The binder, a nanobody, covers a mostly helical surface on a helix-turn-helix transcriptional regulator from Vibrio (the sequence shown may be just one domain). This surface mixes aromatic side chains with lysines and arginines, and it includes a short loop near the C-terminus. All structures and binding effects described here come from prediction rather than experiment.

Target: LLFREKLNERKMLSCVVFEKKVYDVVKNDITKKWSLEDVCKLTYTSESTLKRKLKDTGSSLSKIILNVRINHAANLLKKTRLSVEEVSSQSGFSSSSYFCKKFRERYGLSPMQFRRKFTR

Starting nanobody: QVQLQESGGGLVQAGGSLRLSCAASRSLSSISAMNWYRQPPGMQRELVATIWDERYINYADSVKGRFTISRDRARNTVYLQMNSLKPEDTGVYYCNAFLLGSSGGLDLEYWGQGTQVTVSS

The predicted pose of the binder on its target:
Amino acid sequence: LLFREKLNERKMLSCVVFEKKVYDVVKNDITKKWSLEDVCKLTYTSESTLKRKLKDTGSSLSKIILNVRINHAANLLKKTRLSVEEVSSQSGFSSSSYFCKKFRERYGLSPMQFRRKFTR
Amino acid sequence: QVQLQESGGGLVQAGGSLRLSCAASRSLSSISAMNWYRQPPGMQRELVATIWDERYINYADSVKGRFTISRDRARNTVYLQMNSLKPEDTGVYYCNAFLLGSSGGLDLEYWGQGTQVTVSS
Repeated sequence: LLFREKLNERKMLSCVVFEKKVYDVVKNDITKKWSLEDVCKLTYTSESTLKRKLKDTGSSLSKIILNVRINHAANLLKKTRLSVEEVSSQSGFSSSSYFCKKFRERYGLSPMQFRRKFTR
Repeated sequence: QVQLQESGGGLVQAGGSLRLSCAASRSLSSISAMNWYRQPPGMQRELVATIWDERYINYADSVKGRFTISRDRARNTVYLQMNSLKPEDTGVYYCNAFLLGSSGGLDLEYWGQGTQVTVSS
């Protein structure tokens, strides 16, 4: 194996592992108003290191927060009978219209269409 | 990894039709969606159409009634039939595969390279 191939594989795996670590941190308190400082504390990194590592996988803290929240909303839609407004609120969104827009952007379905498809 | 390859783009007169195809390098799970996005010149990329299965298809308002998305799981291919094309439909069209993560895991997303569609007036 070429050293470059081995190094690239190891670097990519390290970045994916770090992104997962940040995801898990945010997932522990989904509705919290997360700051870079908060996440840096819990991941034992500097702000510059955090930003660099996330950028290397095409991500950012704000993207991870949104993804955590939208994923949580999808789980609530599948597992509960909460209204779309309640799902939005319990997933950390202050605006139901913004929530529905982002949900549709992610899944290509409205929250109600998603529920209908995945609760059968 | 999944590789997506678009084809079928080109230059067409307003009112004309094109059919885009997107072939996936391998079979995708039943909990996956296939999407078409487009990026008009100088604008942000926007979702055009989504298909999960025959019962769960959605379109952007701007293309409803003119575009039809379909999926052939046996050929690992998604199609976009574009009728009554307008100059506003000009842009780079991207195929996207979206796979739901299991048990709260991360969702996976794959993109094609894009195919140019140009609609002249």

Residues are numbered sequentially along each chain, not by an antibody scheme. Every mutation is in the binder, and each design is compared with the parent sequence, the best one up to that point.

## Design 1: N58E

N58E is expected to give a weaker binder. In the parent, this CDR2 asparagine rests against the target's R104 and hydrogen-bonds to Q113 and the G108 backbone. The mutant has no reliable placement. Glutamate might seem to suit the nearby arginine, but it is longer and cannot donate hydrogen bonds, which may matter more.

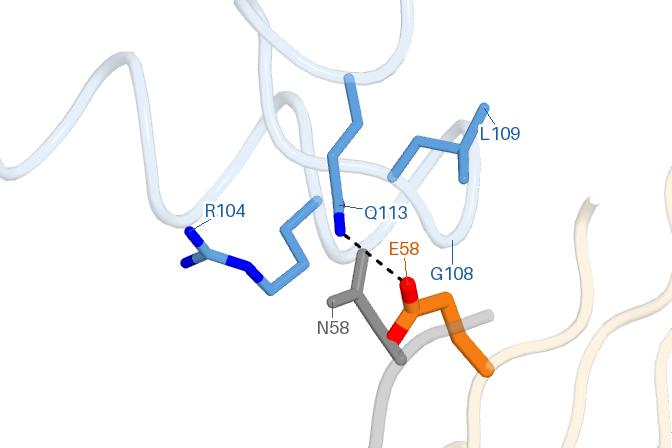
N58E, with the old side chain in gray, the new one in orange and target residues R104, G108, L109 and Q113 in blue. Dashes in these pictures mark polar contacts in a single prediction; only those that persist from model to model count as bonds in the text.

## Design 2: I31S

With I31S, the design is expected to be a stronger binder. The CDR1 isoleucine has no consistent contact with the target, and serine only grazes the target's F118. So faint a contact explains little, though a smaller residue may let the loop settle more easily. This design becomes the parent sequence.

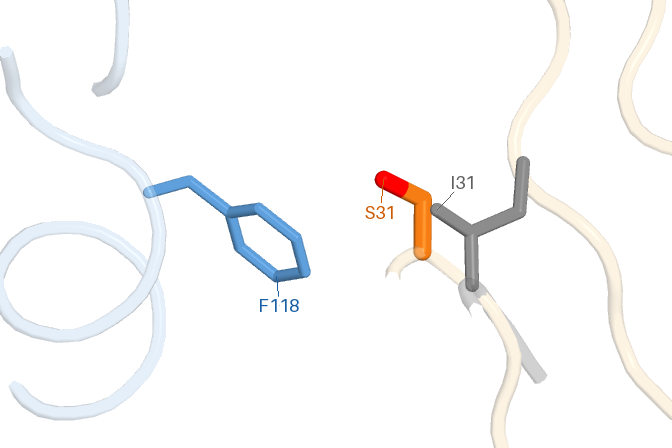
I31S beside the target's F118.

## Design 3: L100I

L100I is expected to weaken binding. Leucine and isoleucine at this CDR3 position both lie against the target's Y107, F114 and F118, so the contacts do not account for the difference. Branching closer to the backbone may fit this aromatic cluster less well.

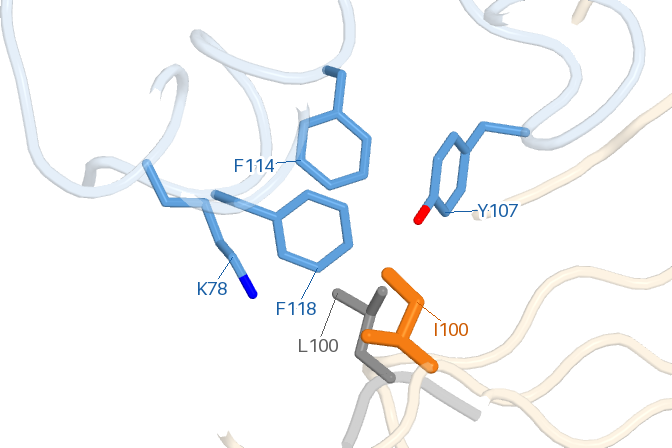
L100I with target residues K78, Y107, F114 and F118.

## Design 4: D53Q and Y56E

Together, D53Q and Y56E are expected to make a much weaker binder. Both parent residues are in CDR2 and engage the target's K117: D53 forms a salt bridge, while Y56 hydrogen-bonds to its backbone and lies across L109, Q113, R116 and K117. The mutant cannot be positioned with confidence. Losing either the charge pair or the ring could be responsible.

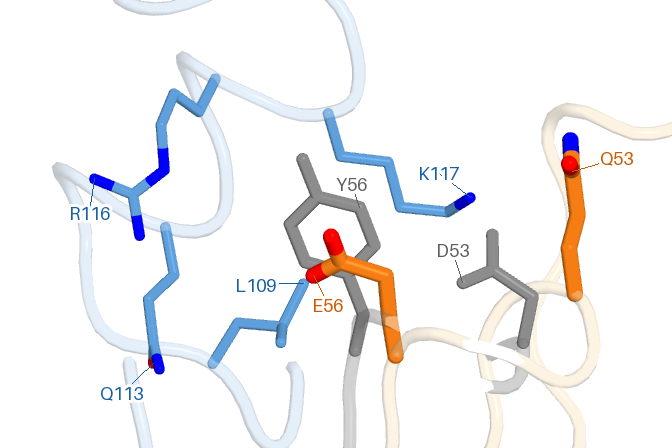
Y56E and D53Q with target residues L109, Q113, R116 and K117.

## Design 5: Y56P

A much weaker binder is expected from Y56P. No dependable binding arrangement emerges. Proline cannot reproduce tyrosine's reach across the target's L109 and K117, and its constrained backbone may also distort CDR2.

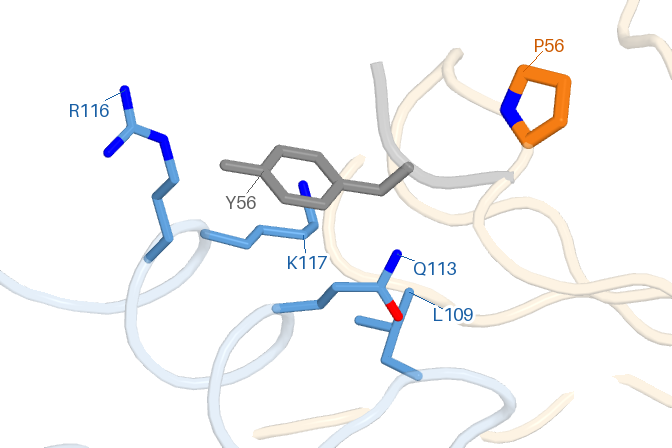
Y56P laid onto the parent's pose, with target residues L109, Q113, R116 and K117.

## Design 6: S103A

S103A leaves predicted binding about the same. Serine and alanine at this CDR3 position both just brush the target's K79, suggesting that the hydroxyl adds little in this parent. Elsewhere, the binder's K64 comes near the similarly charged R104 of the target. The parent is kept.

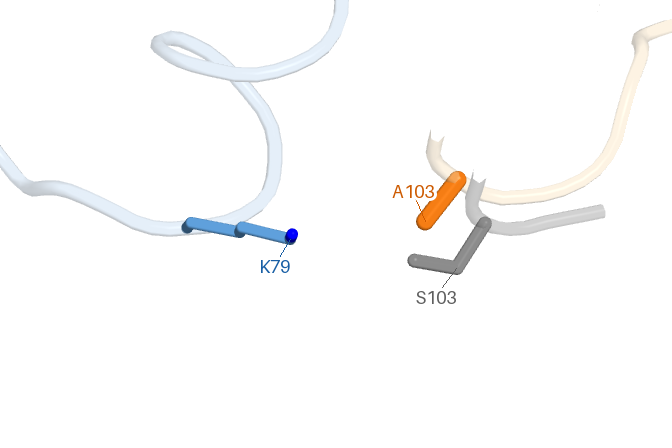
S103A beside the target's K79.

## Design 7: L100F and G105S

The CDR3 pair L100F and G105S is expected to produce a stronger binder. F100 keeps leucine's contacts with the target's Y107, F114 and F118 and also reaches A74 and N75. S105 lightly meets the target's N71, where glycine had no steady partner. The binder also gains backbone hydrogen bonds from S30 to K117 and from G101 to N71, and S31 settles against F118.

A larger ring plausibly fills the aromatic site better, but neither mutation is tested alone. Both are carried forward.

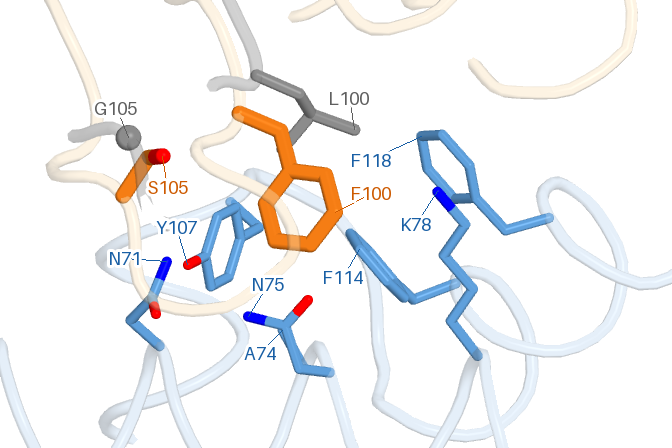
L100F and G105S with target residues N71, A74, N75, K78, Y107, F114 and F118.

## Design 8: S31I

S31I, which restores the starting residue, is expected to yield a much weaker binder. Serine now sits against the target's F118, and with isoleucine the complex becomes uncertain. This agrees with design 2 and suggests limited room here, perhaps less now that the binder's F100 also meets F118.

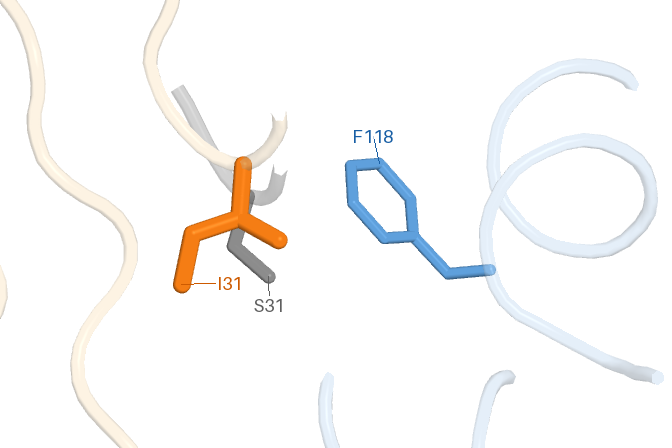
S31I beside the target's F118.

## Design 9: Y56I

Y56I is expected to be a far weaker binder than its parent. The prediction settles on no clear placement. Isoleucine is hydrophobic, but it lacks both the flat ring that covers the target's L109 and K117 and the hydroxyl available for hydrogen bonding. Hydrophobicity alone appears insufficient.

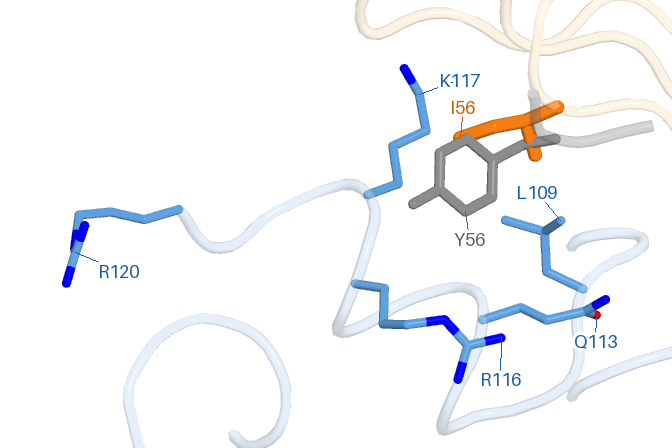
Y56I with target residues L109, Q113, R116, K117 and R120.

## Design 10: Y56H

With Y56H, expected binding is essentially unchanged. Histidine still lies against the target's L109 and K117, but gives up the contacts with Q113 and R116 and the hydrogen bond to the K117 backbone. The binder's S30 loses its bond to K117 as well. That these losses are tolerated suggests a flat ring over L109 and K117 is the main requirement. The parent retains tyrosine.

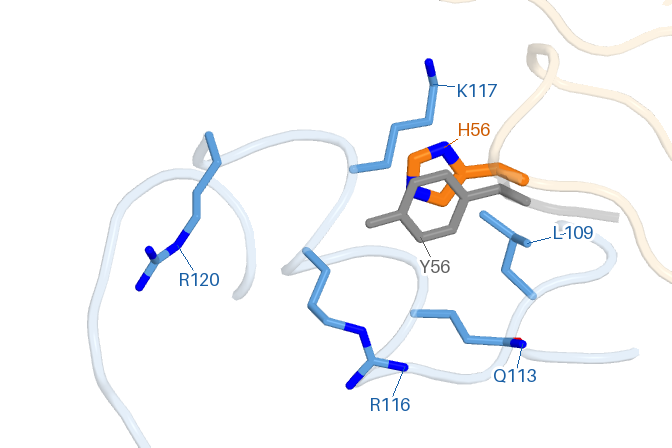
Y56H with target residues L109, Q113, R116, K117 and R120.

## Design 11: Y56D and G104D

Combining Y56D and G104D is expected to give a much weaker binder. The mutant has no trustworthy position on the target. Y56D removes the ring, while G104D replaces a CDR3 glycine whose backbone hydrogen-bonds to the target's K27, possibly restricting the loop. Their effects cannot be separated, but extra negative charge does not appear to compensate, even on this basic surface.

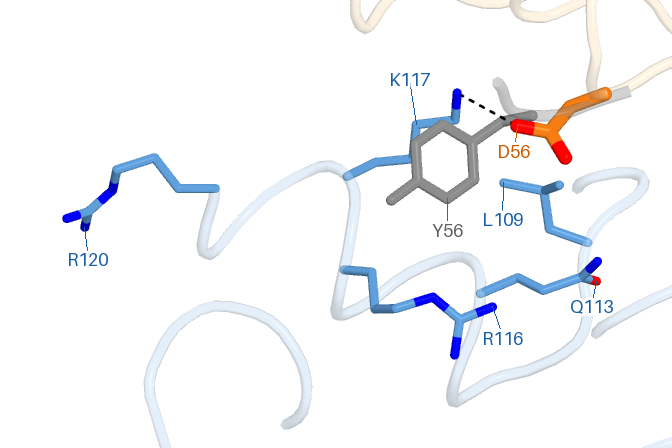
Y56D with target residues L109, Q113, R116, K117 and R120.

## Design 12: W52H

For W52H, the expectation is a far weaker binder. The CDR2 tryptophan nestles among the target's Y107, L109, K117 and F118 and hydrogen-bonds to the Y107 backbone. With histidine, no convincing complex is found. Its smaller, more polar ring probably cannot span this site, although it suffices at binder position 56.

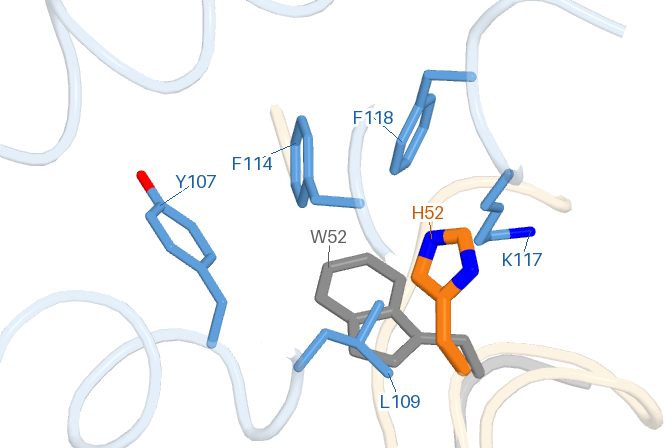
W52H laid onto the parent's pose, with target residues Y107, L109, F114, K117 and F118.

## Design 13: Y59R

Y59R is expected to bind about as well as the parent. This CDR2 tyrosine only skims the target's R104, and arginine finds no lasting partner. The neighboring N58 loses its hydrogen bond to the target's Q113 without an evident net cost. Position 59 appears peripheral, and the mutation is not kept.

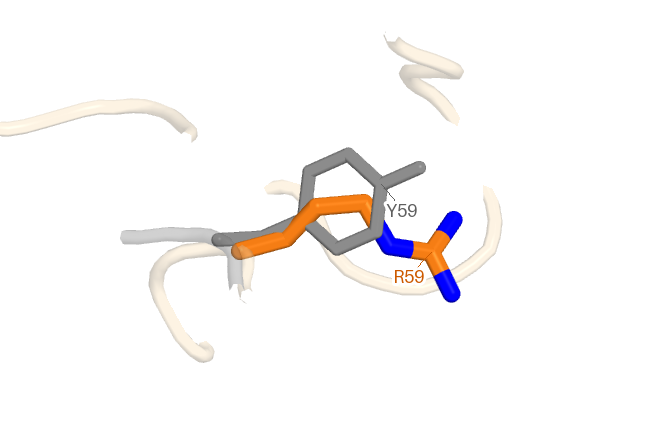
Y59R, with no target residue close enough to be drawn.

## Design 14: T50D

The T50D design is expected to be a much weaker binder. The CDR2 threonine sits against G108 in the target's loop, and the mutant's placement is unresolved. Glycine offers no side chain to pair with a charge, so burying aspartate against it is probably costly.

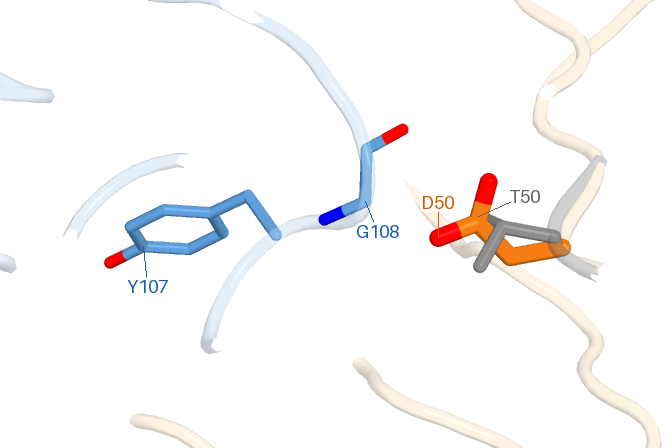
T50D laid onto the parent's pose, with target residues Y107 and G108.

## Design 15: D53K and L106S

D53K with L106S is expected to weaken binding greatly. In the parent, D53 pairs with the target's K117, and L106 in CDR3 leans on the target's Y23. The mutant adopts a different pose, in which K53 forms a salt bridge with the target's E9 and the S106 backbone hydrogen-bonds to the target's R106. Repulsion from K117, loss of the hydrophobic contact, or both could explain the move.

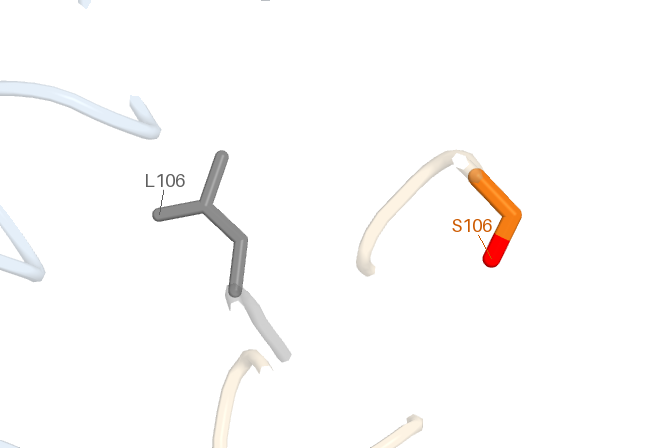
L106S, with the old binder laid onto the new pose and no target residue close enough to be drawn.

## Design 16: S105W

A far weaker binder is expected with S105W. Serine only grazes the target's N71, whereas tryptophan lies against E19, K20 and Y23. Meanwhile, the backbone hydrogen bonds of CDR3 are reshuffled: G101 and S103 lose the target's N75, and G104 loses K27, while S102 picks up N75 and S103 picks up K27. The bulky ring seems to gain its contacts by pushing the loop into a poorer fit.

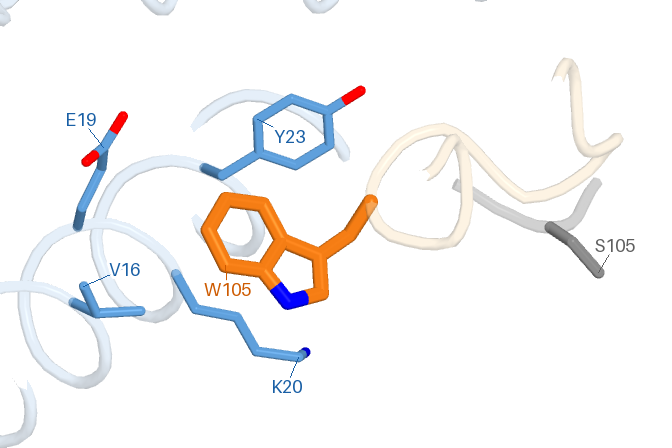
S105W, with the old binder laid onto the new pose and target residues V16, E19, K20 and Y23.

## Design 17: L106D

On its own, L106D is expected to make a much weaker binder. Leucine's contact with the target's Y23 disappears and the pose changes, leaving the D106 backbone hydrogen-bonded to the target's R106. The resemblance to design 15 suggests that a hydrophobic side chain against Y23 helps hold the binder in place.

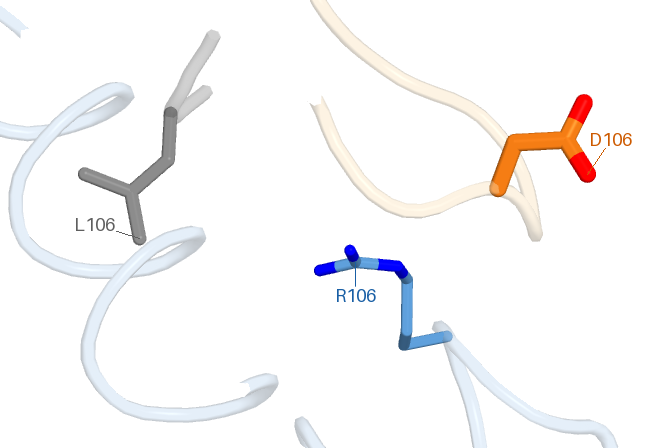
L106D, with the old binder laid onto the new pose and the target's R106.

## Design 18: F98M

F98M is expected to give a stronger binder. Like phenylalanine, methionine at this CDR3 position rests against the target's R106 and Y107. The gains lie elsewhere: the binder's W52 reaches F114, S103 hydrogen-bonds to K79, and E109 forms a salt bridge with R106. A slimmer, more flexible side chain may allow the surrounding residues to draw closer. The mutation is kept.

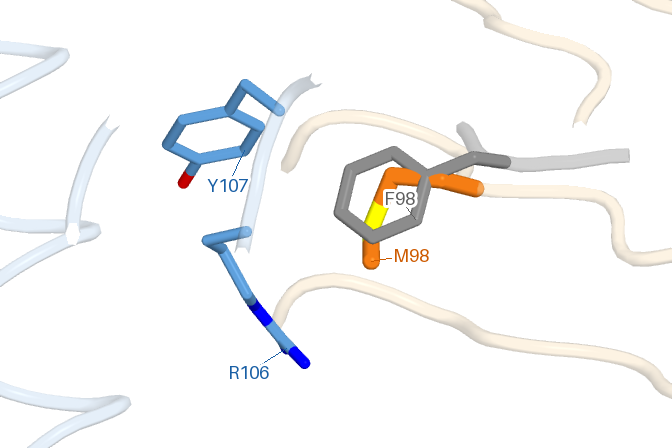
F98M with target residues R106 and Y107.

## The best design

Design 18, carrying I31S, F98M, L100F and G105S, is the best overall. It is expected to be a much stronger binder than the starting nanobody, although confidence in its predicted interface is only moderate.

Final nanobody: QVQLQESGGGLVQAGGSLRLSCAASRSLSSSSAMNWYRQPPGMQRELVATIWDERYINYADSVKGRFTISRDRARNTVYLQMNSLKPEDTGVYYCNAMLFGSSGSLDLEYWGQGTQVTVSS

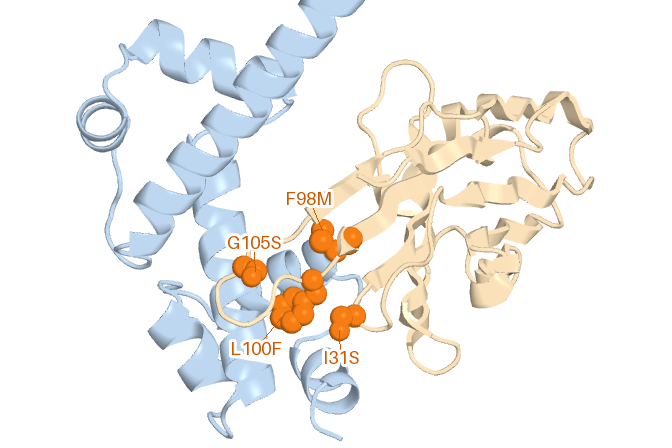
The final complex, with the target in pale blue, the binder in pale orange and side chains that differ from the start as orange spheres.

## What this target wants from a binder

The predictions favor large aromatic side chains against the patch formed by the target's Y107, L109, F114, K117 and F118. The binder supplies tryptophan at 52, tyrosine or histidine at 56, and phenylalanine at 100, the last supported only in combination with S105. Nonaromatic residues with hydrophobic character suit the flanks: methionine at 98 against the target's R106 and Y107, and leucine at 106 against Y23.

Around this core, the predictions favor small residues at binder positions 31 and 105, and uncharged T50 and N58 facing the target's loop at G108. The final model also pairs the binder's D53 with K117, and D107 and E109 with R106, though no design tests these salt bridges in isolation. Binder positions 59 and 103 tolerate the mutations tried.

The changes to avoid are shrinking W52, removing the aromatic ring at 56, putting isoleucine at 100, and adding bulk at 31 or 105. Despite the target's many positive charges here, every design that introduces an acidic residue (at 50, 56, 58, 104 or 106) is expected to be a weaker binder.